Scientist: What surface does this minibinder cover on its target, a DUF427 domain-containing protein from leotiomyceta? Here are the sequences.

Target: MSTTAATASKPTLNPRTFPRPPLCEPTARHLQIKWNDHTIAETSSAYWVLETHHPPTYYLPPSSLKIPLQKTSNSSFCEWKGRATYYAVQKPGGEKEGEGEVVRNRIWSYESPTKGFEALRGYLSFYAGPWDCYVDGEKVEPQPGDFYGGWMTSDIERSTVKGGPGTWGW

Starting binder: GATDEQIEEAMKLLGIEDRDLARIILETFAALRKYAKTGEPPPIPYVSSNPKDWKRLFKTDEDYEKFVKLADELNQ

Modelled complex:
């Protein structure tokens, strides 16, 4: 039996069964984030957070970043994890230094996470774009609606996650 | 944005003295409620879950319901 096609050895994830309060645990999945053909972050030492009706959100160690981030003035509150801090980043690979689009508030961290989420302190989480995100080499799609920052991969049935029409109150 | 009066009410309902945190909690919750009702994303990013899961932050169901009304007022 071939491991490349027929035997989907990768377990199917079911966000309908993910818990609230969310589960935070280490993941051995290899994560890579590329923007304009530059790797801007890469690690196999991330945490993931599994929450009902969300695809996993991945939290990367600061040491995995290969591009500087600038803190923005934006904040939000997660009822489980606490206050989120947001960042801006400039598109790499411009012809001149400082050239390139600046994307704001698509990267966040918890600098003072609540009890149970201490492992995430200072770790960075990314929306699935505008950069290209990969999980174990698979290109990630954004969570439907591109409002929440979960990463969709083929092991997640789209109907199980919130973000599309009819799911706004999930 | 939230007015000073709305922020002060949020502080009271949440039982916190950190004014900036109260504003952030109120504005995030209001954004969640608007998104849940209309599908219209607010201008701030949101990484939180279901607004119904926020009841546990309040001492009483009455305080939670007052906070809901406050957030809905902010969305007007």
């Amino acid at each position: 039996m071939s491991t490349t096609a027929a035997t989907a050895s990768k377990p199917t994830l079911n966000p309908r069964t993910f818990p609230r309060p969310p589960l935070c645990e280490p993941t051995a999945r290899h994560l890579q984030i590329k923007w304009n053909d530059h790797t801007i972050a890469e690690t196999s030492s991330a945490y993931w957070v599994l929450e009902t009706h969300h695809p996993p959100t991945y939290y990367l160690p600061p040491s995995s970043l290969k591009i500087p981030l600038q803190k923005t003035s934006n904040s939000s509150f997660c009822e489980w994890k606490g206050r989120a801090t947001y960042y801006a980043v400039q598109k790499p690979g411009g012809e001149k230094e400082g050239e390139g689009e600046v994307v704001r508030n698509r990267i966040w961290s918890y600098e003072s996470p609540t009890k149970g989420f201490e492992a995430l302190r200072g770790y960075l989480s990314f929306y699935a774009g505008p950069w290209d995100c990969y999980v174990d080499g698979e290109k990630v799609e954004p969570q439907p609606g591109d409002f929440y920052g979960g990463w969709m991969t083929s092991d997640i049935e789209r109907s199980t996650v919130k973000g599309g029409p009819g799911t706004w109150g999930w | 944005g939230a007015t000073d009066e709305q922020i002060e009410e949020a502080m009271k309902l949440l039982g916190i003295e950190d004014r900036d945190l109260a504003r952030i909690i109120l504005e995030t919750f209001a954004a969640l409620r608007k998104y849940a009702k209309t599908g219209e994303p607010p201008p701030i990013p949101y990484v939180s879950s279901n607004p119904k899961d926020w009841k546990r932050l309040f001492k009483t169901d009455e305080d939670y319901e007052k906070f809901v009304k406050l957030a809905d007022e902010l969305n007007q």

Colleague: It covers a short strand and several loops. The binder's second helix lies across the target's Phe77 and reaches Phe147 and Trp168. A long loop follows, then a third helix beside the target's Arg20, Glu79 and Trp80. All structures and binding outcomes here are computed, and none is measured.

Scientist: In the first round, which way do Thr38Val and Asn50Leu shift affinity?

Colleague: Downward, by prediction, so neither is kept. In the binder's long loop, Asn50 rests against the target's Arg20 and hydrogen-bonds to the backbone of its Trp170. Leucine touches Trp170 but has no polar group for that bond. Position 38, in the second helix, has no steady contact either way. The pose also shifts, which makes blame hard to assign.

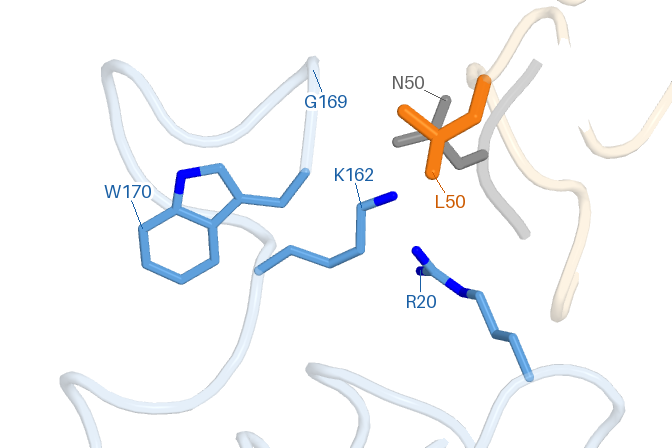
Asn50Leu near the target's Arg20 and Trp170, with the old side chain gray, the new one orange and target residues blue. Each close-up shows one of several predicted models, with close polar atoms joined by dashes; some don't hold up in repeat predictions, and the text doesn't count them.

Scientist: Do Pro41Thr and Val47Leu improve recognition of the target?

Colleague: No, predicted recognition is about the same, and the starting design remains the running best. Both sit in the long loop. Thr41 keeps proline's contact with the target's Phe147 and adds a hydrogen bond to its Gly145 backbone. Leucine, like valine, supplies a hydrophobic surface for the target's Trp108.

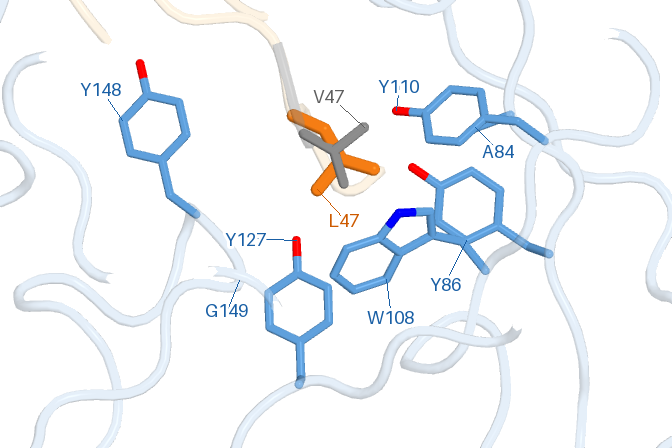
Val47Leu with the target's Tyr86, Trp108 and Gly149.

Scientist: Does the Leu21Ile, Ser49Ala variant hold on more tightly?

Colleague: Seemingly not; its modelled grip loosens, and it is dropped. Position 21, in the second helix, leaves the target's Phe77 for its Arg83. In the loop, alanine lacks the hydroxyl that Ser49 offers the target's Glu79, though its backbone bonds to the target's Lys162. Either loss could matter.

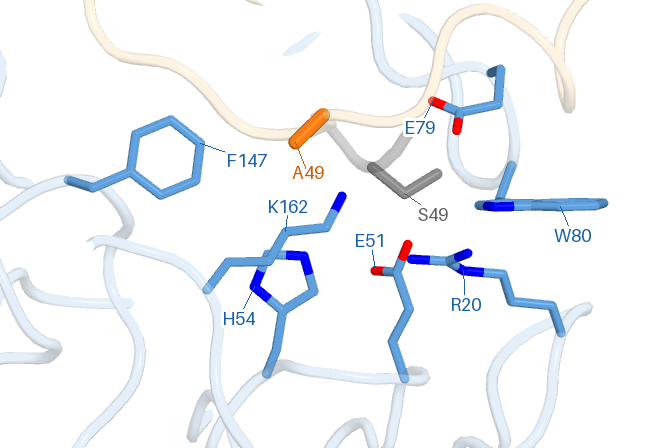
Ser49Ala with the target's Glu79 and Lys162.

Scientist: Is Leu32Tyr with Trp54Gln better, worse or the same as the running best?

Colleague: About the same in the predictions, so it is not adopted. In the second helix, Leu32 only grazes the target's Tyr148, whereas tyrosine hydrogen-bonds to it and nestles among that ring, Phe147 and Trp168. In the third helix, glutamine gives up Trp54's packing on the target's Phe77 and its bond to Glu79. A gain may be cancelling a loss.

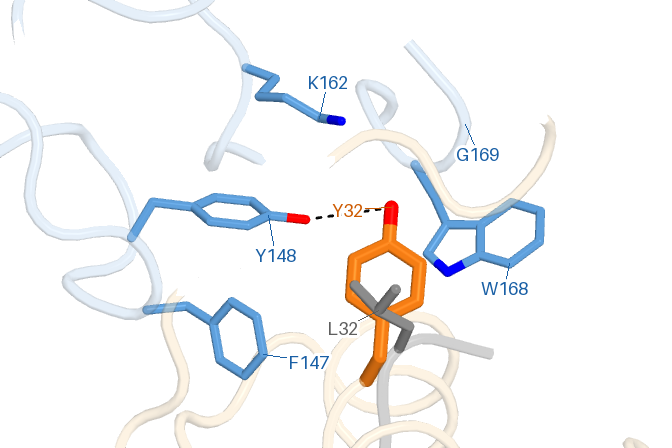
Leu32Tyr among the target's Phe147, Tyr148 and Trp168.

Scientist: True or false: Pro41Lys with Val47Pro would outperform the running best.

Colleague: True, it is predicted to, and both replacements carry forward. Lys41 stays against the target's Phe147 and adds a bond to its Gly145 backbone. Pro47 keeps the contact with the target's Trp108 and gains a backbone-to-backbone hydrogen bond with its Gly149. Proline may hold the loop in a suitable shape. Thr41 made the same contacts as Lys41 in a tie, which hints at Pro47 without isolating it.

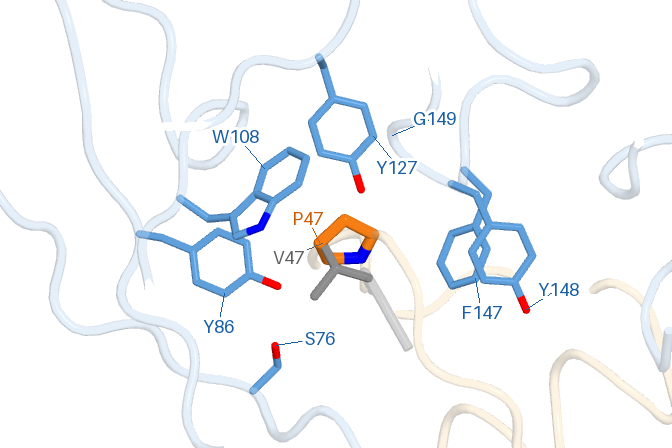
Val47Pro with the target's Trp108 and Gly149.

Scientist: Predict where Thr38Gly and Leu57Gln take affinity.

Colleague: It likely drops, so the running best stands. Glycine loses Thr38's faint touch on the target's Trp168, and position 57, in the third helix, only brushes the target's Phe77 and Glu79 either way. Those contacts explain little. Glycine may loosen the helix, and elsewhere the binder's Ser49 and Arg56 lose their bonds to Glu79.

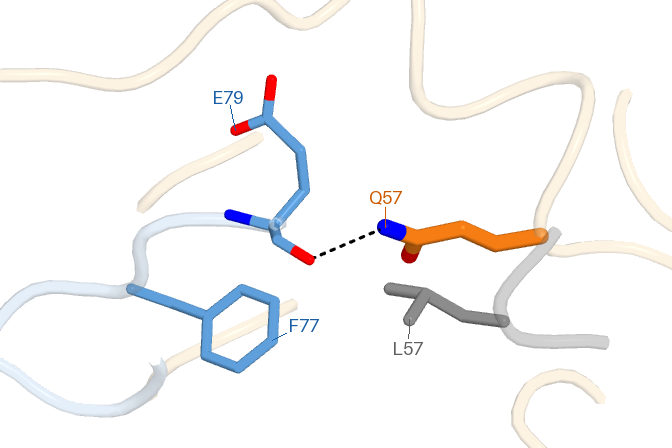
Leu57Gln beside the target's Phe77 and Glu79.

Scientist: Is recognition improved by Asp20Asn and Pro47Tyr?

Colleague: No, it is predicted to worsen, and both are discarded. Neutral asparagine loses the salt bridge from the second helix to the target's Arg83. Bulky Tyr47 finds hydrogen bonds with the target's His54 and Thr57, but abandons its Trp108 and Gly149. The new contacts apparently do not repay the combined losses.

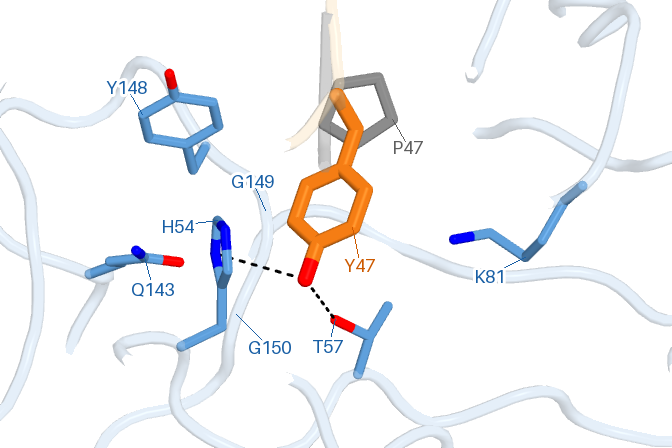
Pro47Tyr with the target's His54, Thr57 and Tyr148.

Scientist: Does Pro47Ala with Arg56Ser give a tighter hold?

Colleague: No, the modelled hold is far looser, so neither stays. Ala47 also loses the target's Trp108 and Gly149. In the third helix, Arg56 lies against the target's Trp80 and bonds to its Glu79 backbone, while serine seems too short to reach either. Separate parts of the interface lose their footing together.

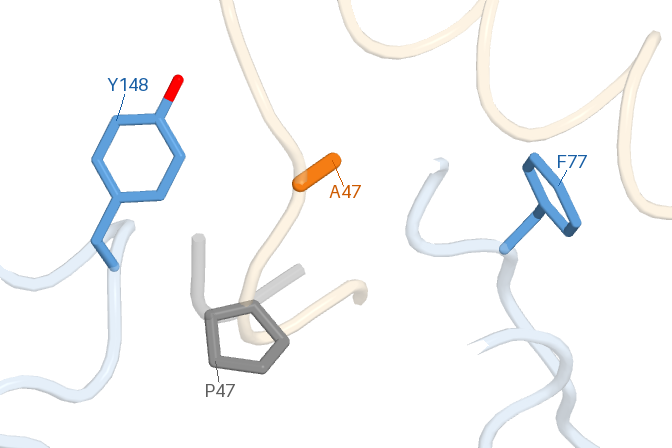
Pro47Ala near the target's Phe77 and Tyr148, with the old binder laid onto the new pose.

Scientist: How does Ser48Arg with Leu57Ile compare with the running best?

Colleague: It is predicted to bind worse and is set aside. The loop's Ser48 bonds to the target's Lys81. Arginine instead forms a salt bridge with the target's Glu51 and bonds to its Thr57, but brings positive charge close to Lys81. Ile57 remains marginal. Repulsion may contribute, as may the binder's Leu21 and Pro45 slipping off the target's Phe77 and Phe147, respectively.

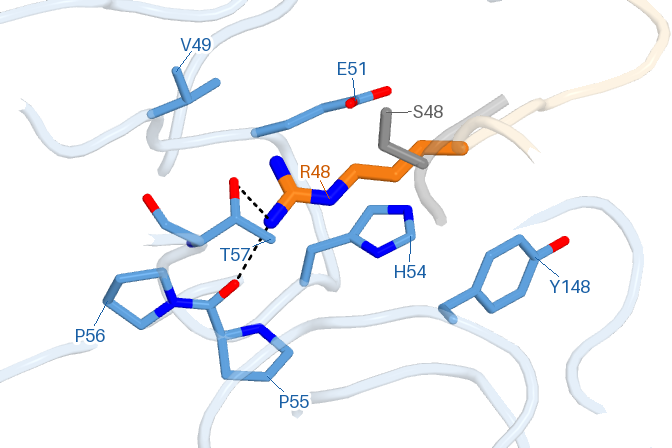
Ser48Arg with the target's Glu51, His54 and Thr57.

Scientist: True or false: Glu9Ile with Ile25Ala would beat the running best.

Colleague: True, according to the predictions, and this becomes the running best. Position 9, in the first helix, has no steady target contact before or after. In the second helix, alanine still meets the target's Phe77, and its smaller size may let the binder settle differently. The loop's Ser48 and Ser49 trade the target's Lys81 and Glu79 for its Glu51 and His54. Neither replacement can take sole credit.

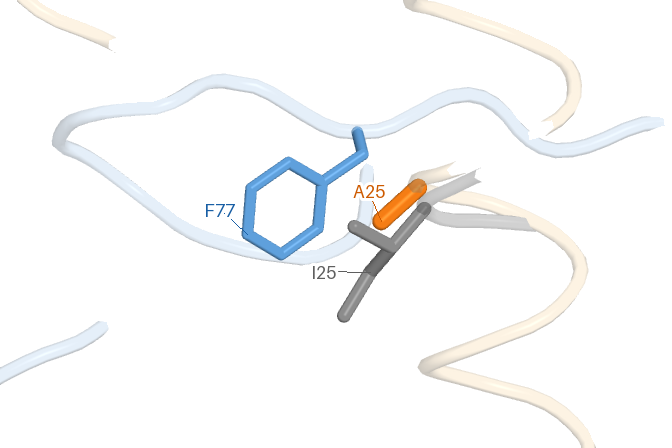
Ile25Ala against the target's Phe77.

Scientist: Which direction does affinity move with Lys59Glu and Glu65Lys?

Colleague: Upward; it likely rises, and both carry forward. Position 59 is in the loop after the third helix and 65 is in the fourth helix. Neither touches the target steadily, before or after, so contacts do not explain the gain. Swapping the charges might help the binder's own fold, but that is a guess.

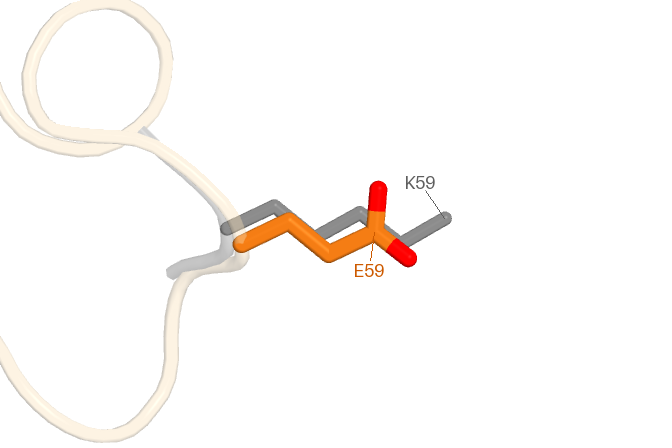
Lys59Glu, with no target residue close enough to draw.

Scientist: Do Ile24Glu and Arg56Tyr confer better recognition?

Colleague: No, computed recognition is much worse, and neither is kept. From the second helix, Ile24 covers the target's Ser75, Ser76, Phe77 and Arg83. Glutamate gains a bond to Ser75 and a salt bridge with Arg83, but leaves Ser76 and Phe77. Tyr56 preserves arginine's contacts with the target's Glu79 backbone and Trp80. That suggests lost hydrophobic cover at 24, though tyrosine's bulk could also cost something.

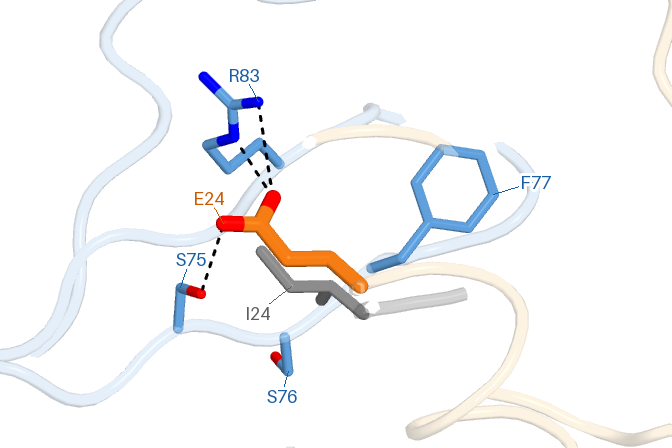
Ile24Glu with the target's Ser75, Ser76, Phe77 and Arg83.

Scientist: Does the Pro42His, Arg56Met variant grip more tightly?

Colleague: Seemingly not; its predicted grip is far weaker, and it is dropped. The loop's Pro42 sits against the target's Phe147, which histidine hardly reaches. Methionine still lies along the target's Trp80 and Glu79, but its side chain cannot donate the hydrogen bond to the Glu79 backbone. Both losses plausibly count.

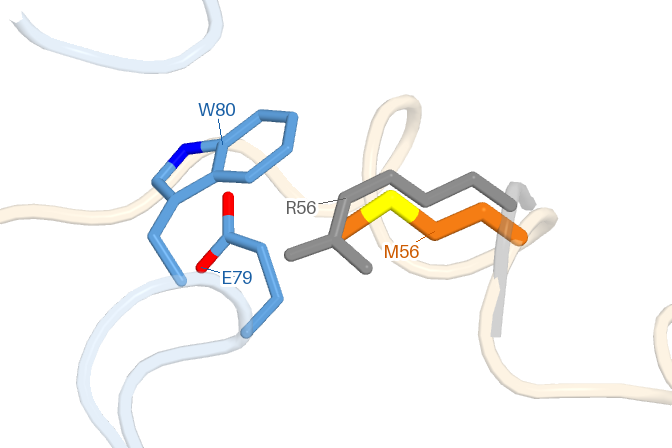
Arg56Met beside the target's Glu79 and Trp80.

Scientist: Are Tyr35Asp and Asp53Ala together better, worse or the same?

Colleague: Far worse by prediction, so the running best stays. Tyr35, in the second helix, packs against the target's Phe147 and Trp168, and a short, charged aspartate loses nearly all of that. In the third helix, Ala53 still touches the target's Trp80, but gives up aspartate's hydrogen bond to it and the salt bridge with the target's Arg20.

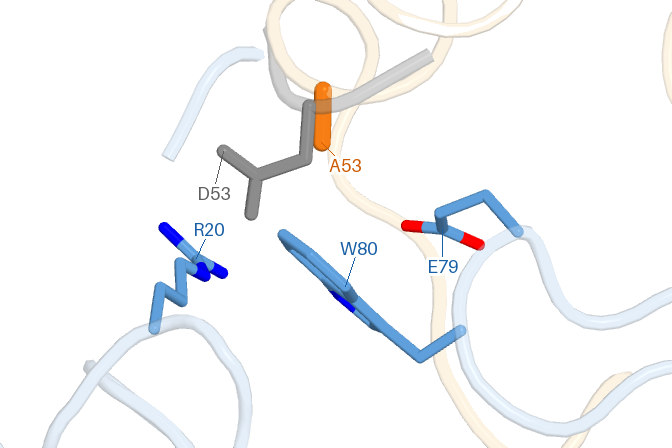
Asp53Ala with the target's Arg20, Glu79 and Trp80.

Scientist: True or false: Ala36Gln with Arg56Gln would outdo the running best.

Colleague: False, the two are predicted to roughly tie, and nothing is carried forward. Gln36, in the second helix, keeps alanine's contact with the target's Trp168 and adds a hydrogen bond to it. Gln56 reproduces arginine's bond to the target's Glu79 backbone and its packing on Trp80. Positive charge at 56 may thus be dispensable, unless Gln36 is masking a cost.

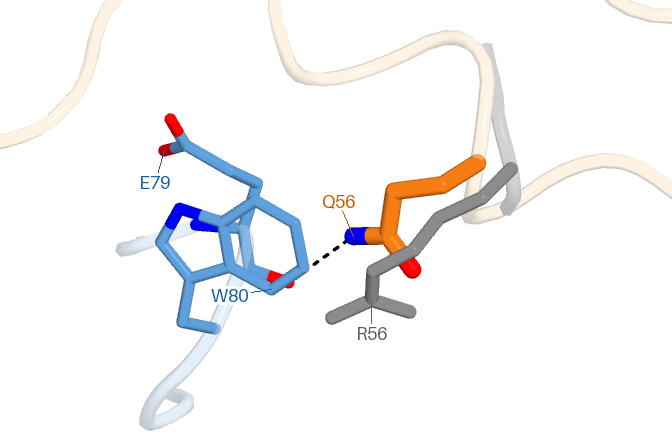
Arg56Gln beside the target's Glu79 and Trp80.

Scientist: Predict the shift in affinity from Tyr35Thr and Gly39Ala.

Colleague: Downward; it likely drops sharply, and both are discarded. Threonine keeps the target's Trp168 but loses its Phe147, probably being too small to span the rings. In the loop just beyond, Ala39 loses glycine's light touch on Trp168 and may restrict the turn. The binder's Ile44 and Pro45 lose packing too.

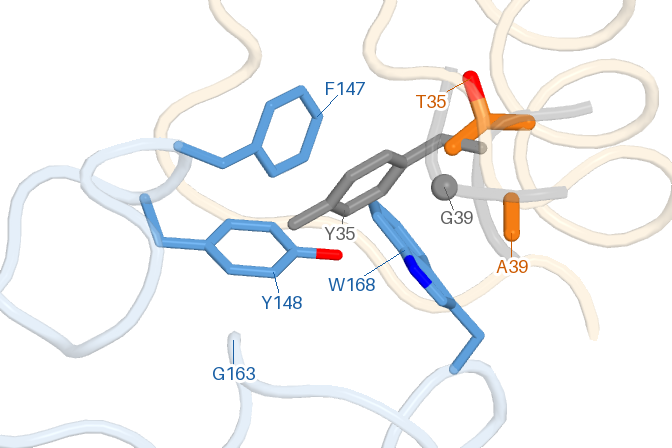
Tyr35Thr and Gly39Ala near the target's Phe147, Tyr148 and Trp168.

Scientist: Do Tyr35Arg and Lys41Tyr improve recognition?

Colleague: No, it worsens greatly in the model, so neither stays. Arginine still reaches the target's Phe147 and Trp168, though a flexible, charged chain may suit them less than a ring does. Tyr41 loses the bond to the target's Gly145 and only skims Phe147. The binder's Ile44 also comes away from the target's Asn74, Tyr86 and Asn105.

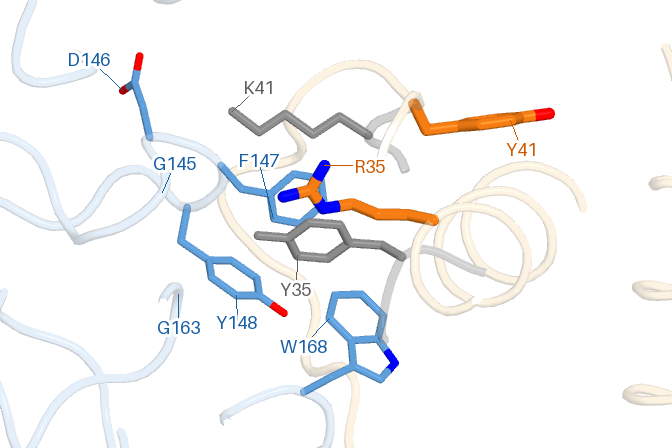
Lys41Tyr and Tyr35Arg near the target's Gly145, Phe147 and Trp168.

Scientist: Does the Pro42Trp, Asp53Lys variant hold the target more tightly?

Colleague: No, its expected hold is much weaker, and it is not kept. Despite its size, tryptophan loses proline's contact with the target's Phe147. Lys53 still touches the target's Trp80, but loses the hydrogen bond to it and turns the salt bridge with the target's Arg20 into a meeting of like charges.

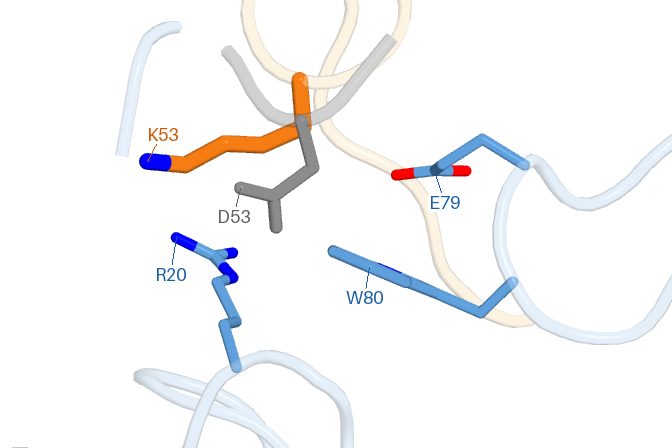
Asp53Lys with the target's Arg20, Glu79 and Trp80.

Scientist: Which design is best overall?

Colleague: The one carrying Glu9Ile, Ile25Ala, Pro41Lys, Val47Pro, Lys59Glu and Glu65Lys. It is predicted to bind far better than the start, with a confidently modelled interface.

Final binder: GATDEQIEIAMKLLGIEDRDLARIALETFAALRKYAKTGEKPPIPYPSSNPKDWKRLFETDEDYKKFVKLADELNQ

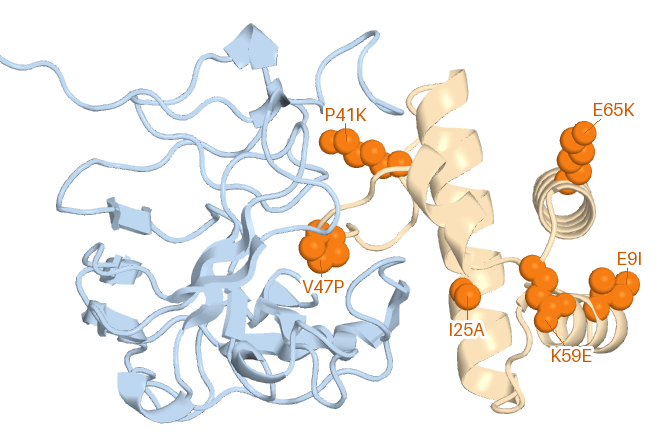
The whole final complex, with the target pale blue, the binder pale orange and side chains that differ from the start as orange spheres.

Scientist: So what does this target want from a binder?

Colleague: The predictions favor hydrophobic cover for the target's Phe77, from the binder's Leu21, Ile24 and Trp54, with small alanine fitting at 25. They favor an aromatic ring at binder position 35 against the target's Phe147 and Trp168. In the long loop, they favor proline at 42 and 47, a hydrogen-bond donor such as lysine at 41, and small polar side chains at 48 to 50. In the third helix, they favor aspartate at 53 facing the target's Arg20, and arginine or glutamine at 56 to lie along the target's Trp80 and bond to its Glu79 backbone.

They disfavor charge at binder position 24, small or charged side chains at 35, bulky rings at 41, 42 or 47, losing the acid at 53, and serine or methionine at 56. Since replacements came in pairs, each preference is an inference. Across the rounds, a new hydrogen bond or salt bridge seldom brings a predicted gain when existing packing is lost along with it.